# Fitting a nanobody to a HigA antitoxin

A protein surface that mixes acidic and oily side chains poses a chemical puzzle. Covering the oily ones is favorable, but stripping water from a nearby carboxylate is costly unless the binder offers it a new partner. The target here, a bacterial addiction module antidote protein of the HigA family, presented such a surface to a nanobody.

Target sequence: MWRTTMVTKTNAYPDVAIHPGEYLTEEIEARGISQKELARRMGRPLNAINEIINGKKSITAETALQLEEVMPEIPARFWLNLETDYQLTRALINKSTKAA

Starting nanobody: EVQLLESGGGEVQPGGSLRLSCAASGFISRRQPMSWYRQAPGKQREWVSTIMLSSNAYYAESVKGRFTISRDNAKNTLYLQMSSLRAEDTAVYYCATVNYRGWEPPPGGAPDYWGQGTLVTVKP

Structure prediction before any mutation:
């Protein structure tokens, strides 16, 4: 388990936060699903899906559950964990830059 | 299980170039971002670069413009082209990825799987 190391979080993080939309883009592309088709299957407006993919909108629990309905082999928790990692990484980057 | 094997390390003069390779097996290459990390003597392991399947690439500021990450999905191979090398780039370089087989990335985004590393030495 990576958490058993004594490594602190100072220099172990990327200098960039990767939005969950990158992962969503890759997943739907691998399945041959357009953003429009994903939106239709989720019951969501295309604009909402586009904003998530472009990093303008967070993945909420509701969105994560909708994604799980469309792609049942991917649990909703995966998307929420990606969002949490994104927010934490952004916060750590911002903390670094403010301390400068 | 994911297995990663780095190669291509060696000694190089300042300003020189090296290309590192990482052969990967046992994972779904389309879903796993792949990364390079490095650990200099007496320092903590630090992130260097990450590439997505889409070929979107991200770099630490210390290497931006000098290092290029790429991947060959058909060969399951990750590359790091290093140029304009400096003494501060001396480190063991590690290929790393997260295990998505359980669809549960590790907290904090730290990779689950690491290669054994390949040493890059930039002469003073």
């Amino acid at each position: 388990m990576w958490r058993t190391t004594m490594v602190t979080k100072t220099n172990a993080y990327p200098d960039v936060a990767i939005h969950p939309g990158e992962y969503l883009t890759e997943e739907i592309e691998a399945r041959g699903i357009s953003q429009k088709e994903l939106a239709r299957r989720m019951g969501r407006p295309l604009n909402a899906i586009n904003e998530i993919i472009n990093g303008k909108k967070s993945i909420t629990a509701e969105t994560a559950l909708q994604l799980e309905e469309v792609m049942p082999e991917i649990p909703a928790r995966f998307w929420l964990n990606l969002e949490t990692d994104y927010q934490l990484t952004r916060a750590l980057i911002n903390k670094s830059t403010k301390a400068a | 299980e994911v297995q990663l094997l780095e190669s291509g390390g060696g000694e190089v003069q300042p300003g020189g170039s090296l290309r590192l390779s990482c052969a990967a097996s046992g994972f779904i290459s389309r879903r796993q971002p792949m990364s390079w990390y490095r650990q200099a003597p007496g320092k903590q392991r630090e992130w260097v670069s990450t590439i997505m399947l889409s070929s979107n690439a991200y770099y630490a500021e210390s290497v931006k413009g000098r290092f290029t990450i790429s991947r060959d999905n058909a060969k399951n191979t990750l590359y790091l082209q290093m140029s304009s090398l400096r003494a501060e780039d001396t480190a063991v370089y590690y290929c790393a990825t997260v295990n998505y087989r359980g669809w549960e990335p590790p907290p904090g985004g730290a990779p689950d799987y690491w290669g054994q590393g390949t040493l890059v030495t930039v002469k003073p």

Every structure and outcome described here was computed, and none was measured. Residues are numbered sequentially along each chain, without an antibody numbering scheme.

In the starting model, the binder's second binding loop, CDR2, lay against target Ile18, Glu22, Tyr23 and Glu26. CDR1 met target Tyr23 and Glu27, while CDR3 covered the area around target Phe78. A script chose the substitutions, building each mutant on the best design so far.

## CDR1 and CDR2 along the acidic helix

With R30F+M52K+D112E, the binder's predicted hold on the target loosened. Binder Met52 had nestled among target Ile18, Glu22, Tyr23 and Glu26, whereas binder Arg30 and Asp112 only grazed the surface. The mutant had no reliable pose. Burying lysine's charge in a partly oily site may have hurt, although that substitution was not isolated.

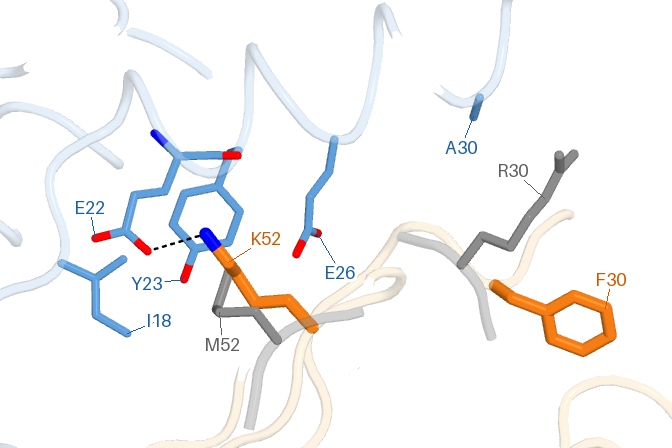
M52K and R30F near target Ile18, Glu22, Tyr23 and Glu26, with old side chains gray, new ones orange and target residues blue. Dashes in these pictures mark polar contacts in a single prediction; the discussion ignores those that don't recur across predictions.

Introducing T50G into the binder decreased its predicted affinity. Binder Thr50 had only brushed target Ile18, yet the mutant could not be placed with confidence. Threonine may have supported the local shape of CDR2 in a way that flexible glycine could not.

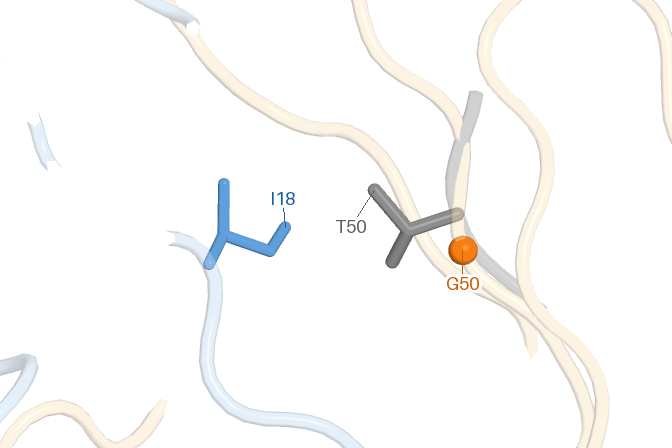
T50G beside target Ile18.

The R31I mutant was predicted to be better able to bind, and became the best design so far. Binder Arg31 had formed a salt bridge with target Glu27 while sitting near the target's own, like-charged Arg31. Isoleucine made no lasting contact, but the pose shifted and binder Arg30 inherited both the bridge and the repulsion. That exchange did not clearly explain the gain.

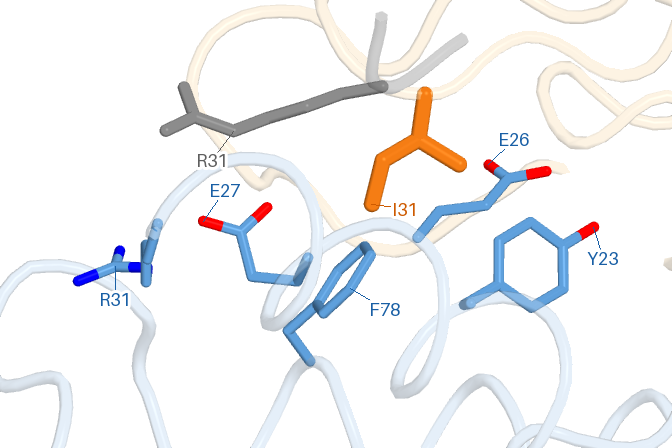
R31I with target Tyr23, Glu26, Glu27, Arg31 and Phe78.

As for I31R+M52I+E104N, the modelled binder bound more loosely and had no dependable pose. It undid the previous gain, altered binder Glu104 at the fringe of target Phe78, and put a branched side chain where binder Met52 had fitted against target Ile18 and Tyr23. The reversal alone might have accounted for the loss.

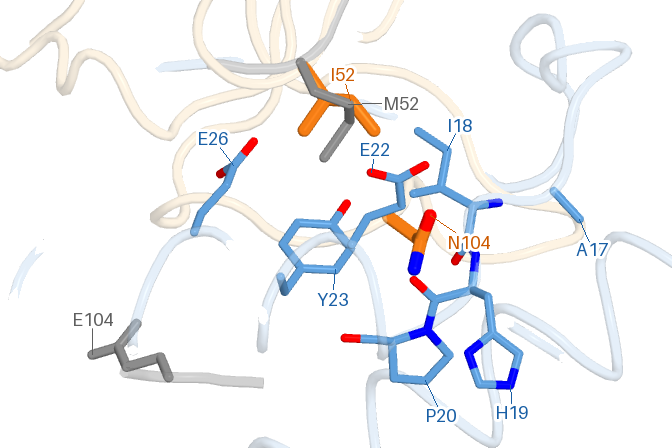
M52I and E104N laid onto the earlier pose, with target Ile18, Glu22, Tyr23 and Glu26.

## The aromatic patch and its charged rim

Following P33N+Y58L+W103F, predicted affinity fell far below that of the best design so far. Binder Pro33 had rested on target Tyr23, and binder Trp103 on target Ile74, Pro75 and Phe78. Binder Tyr58 had covered target Val16 and hydrogen-bonded to target Glu22, a bond leucine's side chain cannot make. No convincing pose emerged, and any of these changes could have contributed.

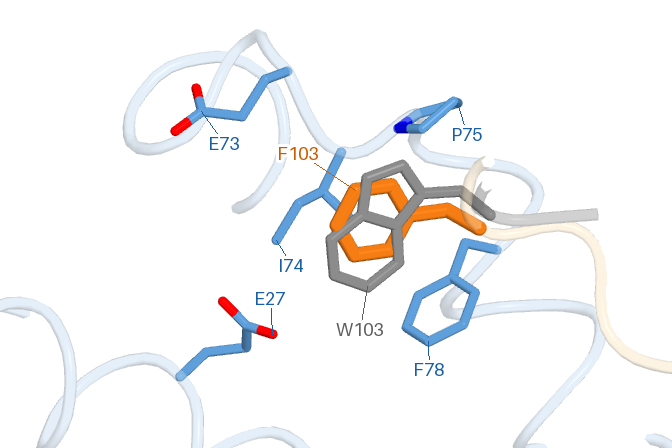
W103F beside target Glu73, Ile74, Pro75 and Phe78.

With R30S+V98G+A110S, the computed hold loosened sharply, leaving the pose uncertain. Serine could not reproduce binder Arg30's salt bridge to target Glu27. Binder Val98 and Ala110 had made little or no contact, though glycine at the base of CDR3 might have unsettled that loop.

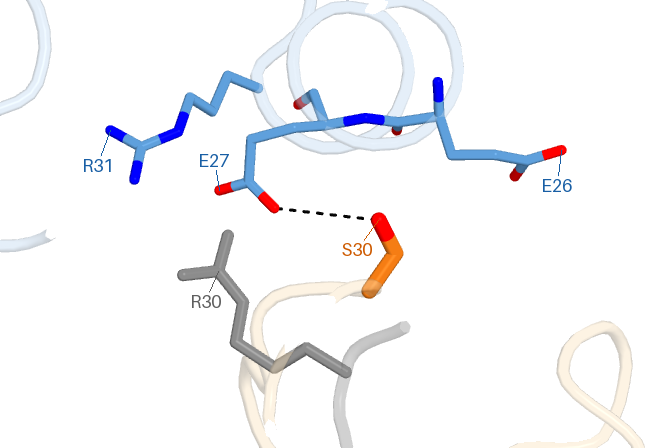
R30S near target Glu26, Glu27 and Arg31.

Introducing R30Y+T50V decreased predicted affinity. Binder Tyr30 leaned on target Glu27 without arginine's charge pairing, and binder Val50 lost threonine's light touch on target Val16 and Ile18. In the shifted pose, binder Ile31 reached target Glu27 and binder Trp103 hydrogen-bonded to the backbone of target Glu73, apparently too little compensation.

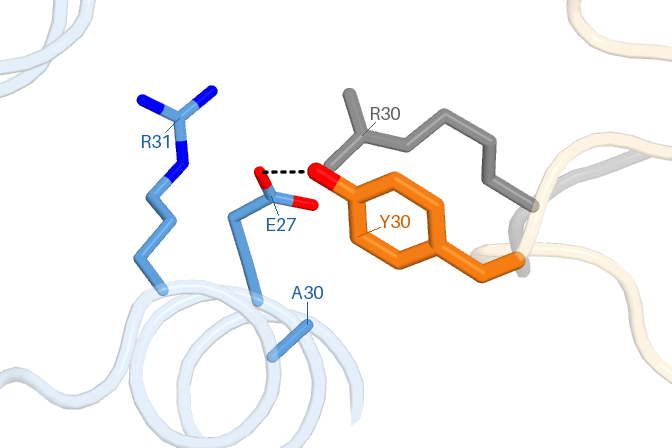
R30Y near target Glu27, Ala30 and Arg31.

The M52K+Y58I mutant was expected to be less able to bind, and no trustworthy pose was found. Lysine again replaced the methionine lying against target Ile18 and Tyr23, while isoleucine removed binder Tyr58's ring and the hydroxyl that had met target Glu22. Nearby acids seemingly did not make an added positive charge sufficient to offset this.

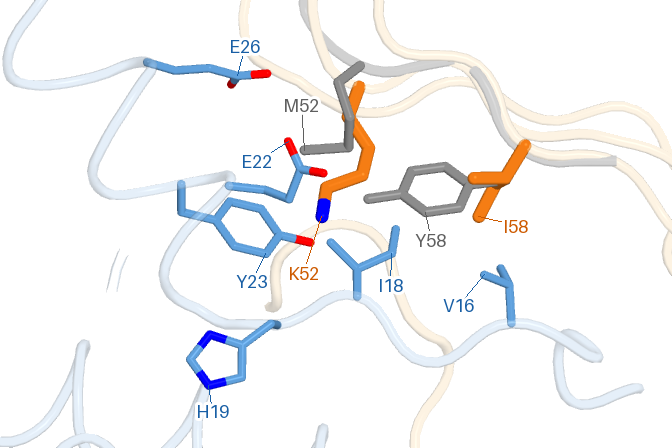
M52K and Y58I laid onto the earlier pose, with target Val16, Ile18, Glu22, Tyr23 and Glu26.

## Across CDR3 and CDR2

Turning to R101S+G102N, the binder was predicted to bind more tightly, and both substitutions were kept alongside R31I. Neither position touched the target steadily, before or after. The pose shifted, bringing binder Pro105 onto target Phe78 and letting the backbone of binder Gly108 hydrogen-bond to target Asp85. The benefit may have come indirectly, through loop shape.

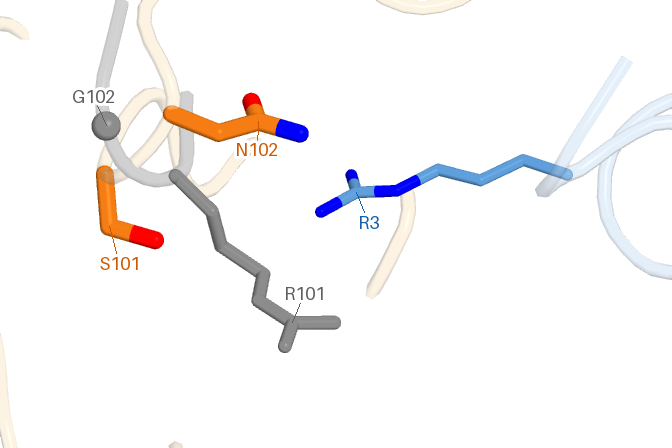
R101S and G102N with target Arg3.

Computed affinity dropped steeply following N56V. Binder Asn56 had lain against target Glu22 and hydrogen-bonded to it. Valine is similar in size, but its side chain offers a carboxylate no donor. The mutant lacked a reliable pose, suggesting that this design depended on asparagine's polarity or on the backbone shapes it allows.

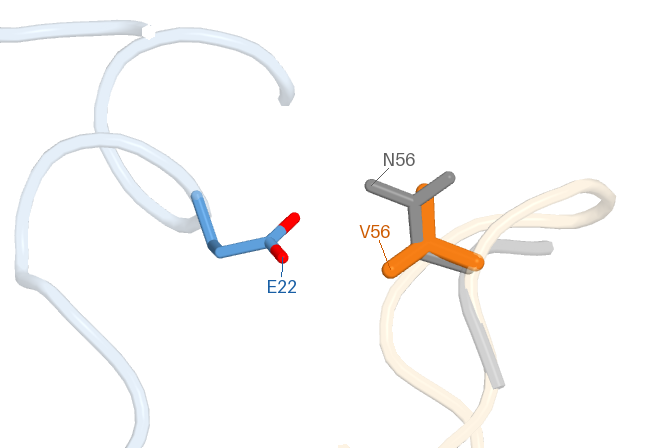
N56V laid onto the earlier pose, beside target Glu22.

With P33W+W103M+P111M, the predicted hold became far weaker and the pose unclear. Tryptophan may have been too bulky for binder Pro33's place against target Tyr23, and methionine lacked the broad ring that binder Trp103 had laid over target Ile74, Pro75 and Phe78. Binder Pro111 had no regular partner to lose.

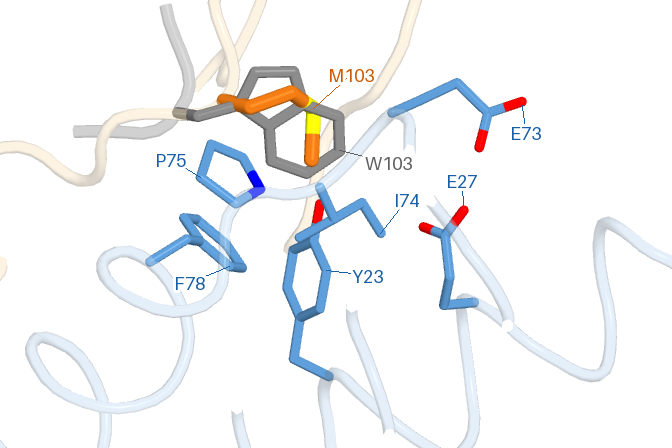
W103M beside target Glu73, Ile74, Pro75 and Phe78.

Introducing M52L+P106F+P107D increased predicted affinity, and all three were carried forward. Binder Leu52 kept methionine's contacts with target Ile18, Glu22 and Tyr23, though not Glu26. The prolines had skimmed target Asp85, and their replacements found no steady partner.

As the pose moved, binder Ile31 met target Ile74, binder Leu53 met target Glu27, and the backbone of binder Ser55 hydrogen-bonded to target Glu26. Binder Tyr100 left target Tyr23, and binder Asn56 lost its hydrogen bond to target Glu22, so that bond appeared dispensable in this arrangement.

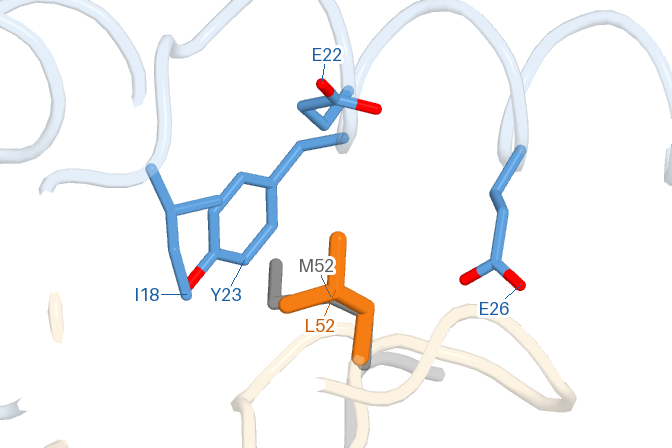
M52L with the old binder laid onto the new pose, among target Ile18, Glu22, Tyr23 and Glu26.

The P33I+S54K+P111E mutant was modelled as better able to bind, and became the best design so far. Binder Ile33 preserved the nonpolar contact with target Tyr23. Binder Lys54 gave up serine's side-chain hydrogen bond to target Glu26 but kept the backbone one, and its charge plausibly suited the acidic helix. Binder Glu111 made no lasting contact, while a shift in pose paired binder Glu104 with target Arg77 in a salt bridge. No single substitution could be credited.

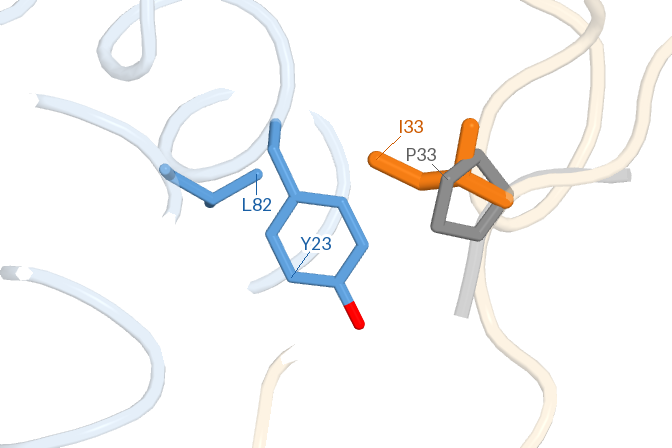
P33I with target Tyr23 and Leu82.

## The hydrophobic center and the base of CDR3

Following Y58W+Y100W+D112P, predicted affinity decreased greatly. Binder Trp58 still covered target Val16 and Ile18 but lost tyrosine's hydrogen bond to target Glu22. Binder Tyr100 had contacted target Phe78 and Leu82 and hydrogen-bonded to target Asn81 and Asp85; tryptophan lay instead on target Ile74, Pro75 and Phe78. Binder Pro112 lost aspartate's faint contact with target Lys9.

In the altered pose, binder Lys54 gained a salt bridge to target Glu29, but binder Leu52 slipped off target Ile18. The larger rings may have displaced a better-matched arrangement.

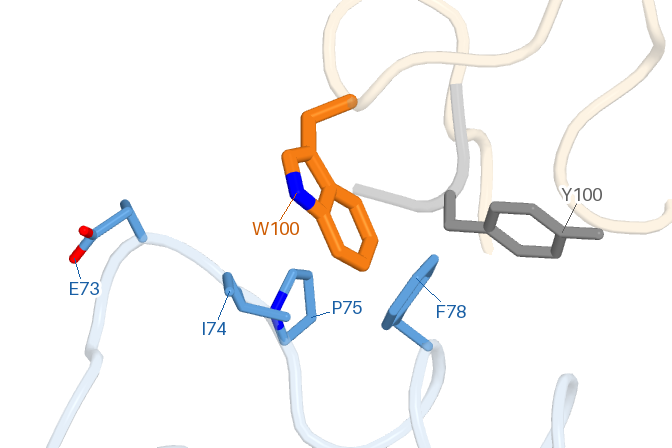
Y100W with the old binder laid onto the new pose, near target Glu73, Ile74, Pro75 and Phe78.

With V98Q+D107E+D112E, the computed hold tightened, and these substitutions were retained. None of the new side chains engaged the target steadily. The pose shifted, and binder Trp103, Glu104 and Pro105 lost interactions with target Asn81, Arg77 and Thr84, respectively. The contacts did not explain this improvement.

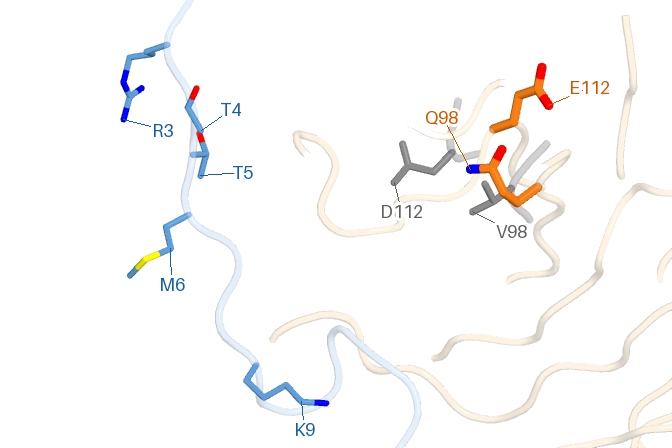
D112E and V98Q with target Arg3, Thr4, Thr5, Met6 and Lys9.

Introducing L52I+L53S+S101G greatly decreased predicted affinity and left no credible pose. Binder Leu52 had fitted against target Ile18, Glu22 and Tyr23, and binder Leu53 against target Tyr23, Glu26 and Glu27. Moving one side chain's branch point while shrinking its neighbor probably disrupted this packing, though replacing binder Ser101, which had grazed target Pro75, could also have mattered.

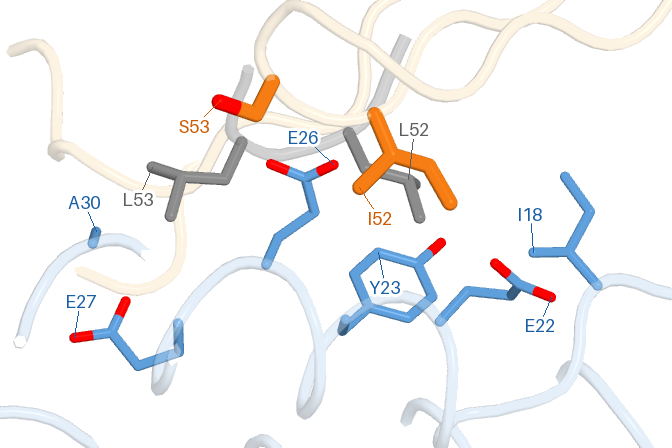
L52I and L53S among target Ile18, Glu22, Tyr23, Glu26 and Glu27.

## The whole interface

The best design overall carried R31I+P33I+M52L+S54K+V98Q+R101S+G102N+P106F+P107E+P111E+D112E. It had a confidently modelled interface and was predicted to bind far better than the starting nanobody.

Final sequence: EVQLLESGGGEVQPGGSLRLSCAASGFISRIQIMSWYRQAPGKQREWVSTILLKSNAYYAESVKGRFTISRDNAKNTLYLQMSSLRAEDTAVYYCATQNYSNWEPFEGGAEEYWGQGTLVTVKP

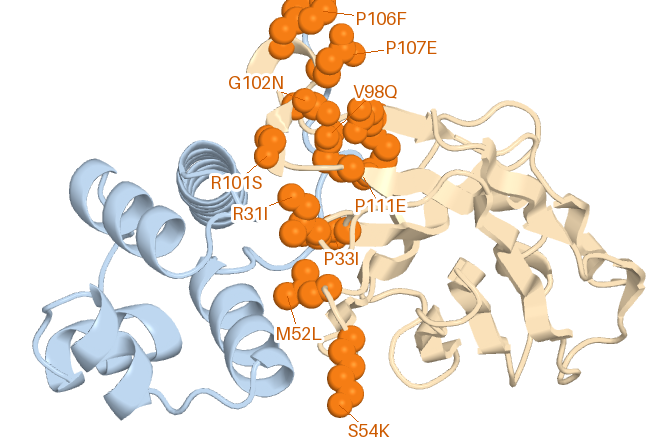
The final complex, with the target pale blue, the binder pale orange and side chains that differ from the start as orange spheres.

The predictions favored a nonpolar center with polar partners for the surrounding acids. Binder Ile33, Leu52 and Leu53 covered target Tyr23, with Leu52 also reaching target Ile18. The backbone of binder residues 53 to 56 hydrogen-bonded to target Glu26, and binder Arg30 supplied a positive charge for target Glu27. Binder Tyr58 offered both a ring for target Val16 and Ile18 and a hydroxyl for target Glu22. On the flanks, aromatic binder Trp47 covered target Pro14 and Asp15, and binder Tyr100 covered target Phe78 and Asn81.

The clearest binder changes to avoid, each tested alone, were valine at 56 and glycine at 50. Evidence from combined substitutions also argued against lysine or isoleucine at 52 and against replacing Arg30, Leu53, Tyr58, Tyr100 or Trp103, although Trp103 was not among the final contacts. CDR3 positions with little or no target contact offered more freedom, and the predictions repeatedly favored mutants that changed them.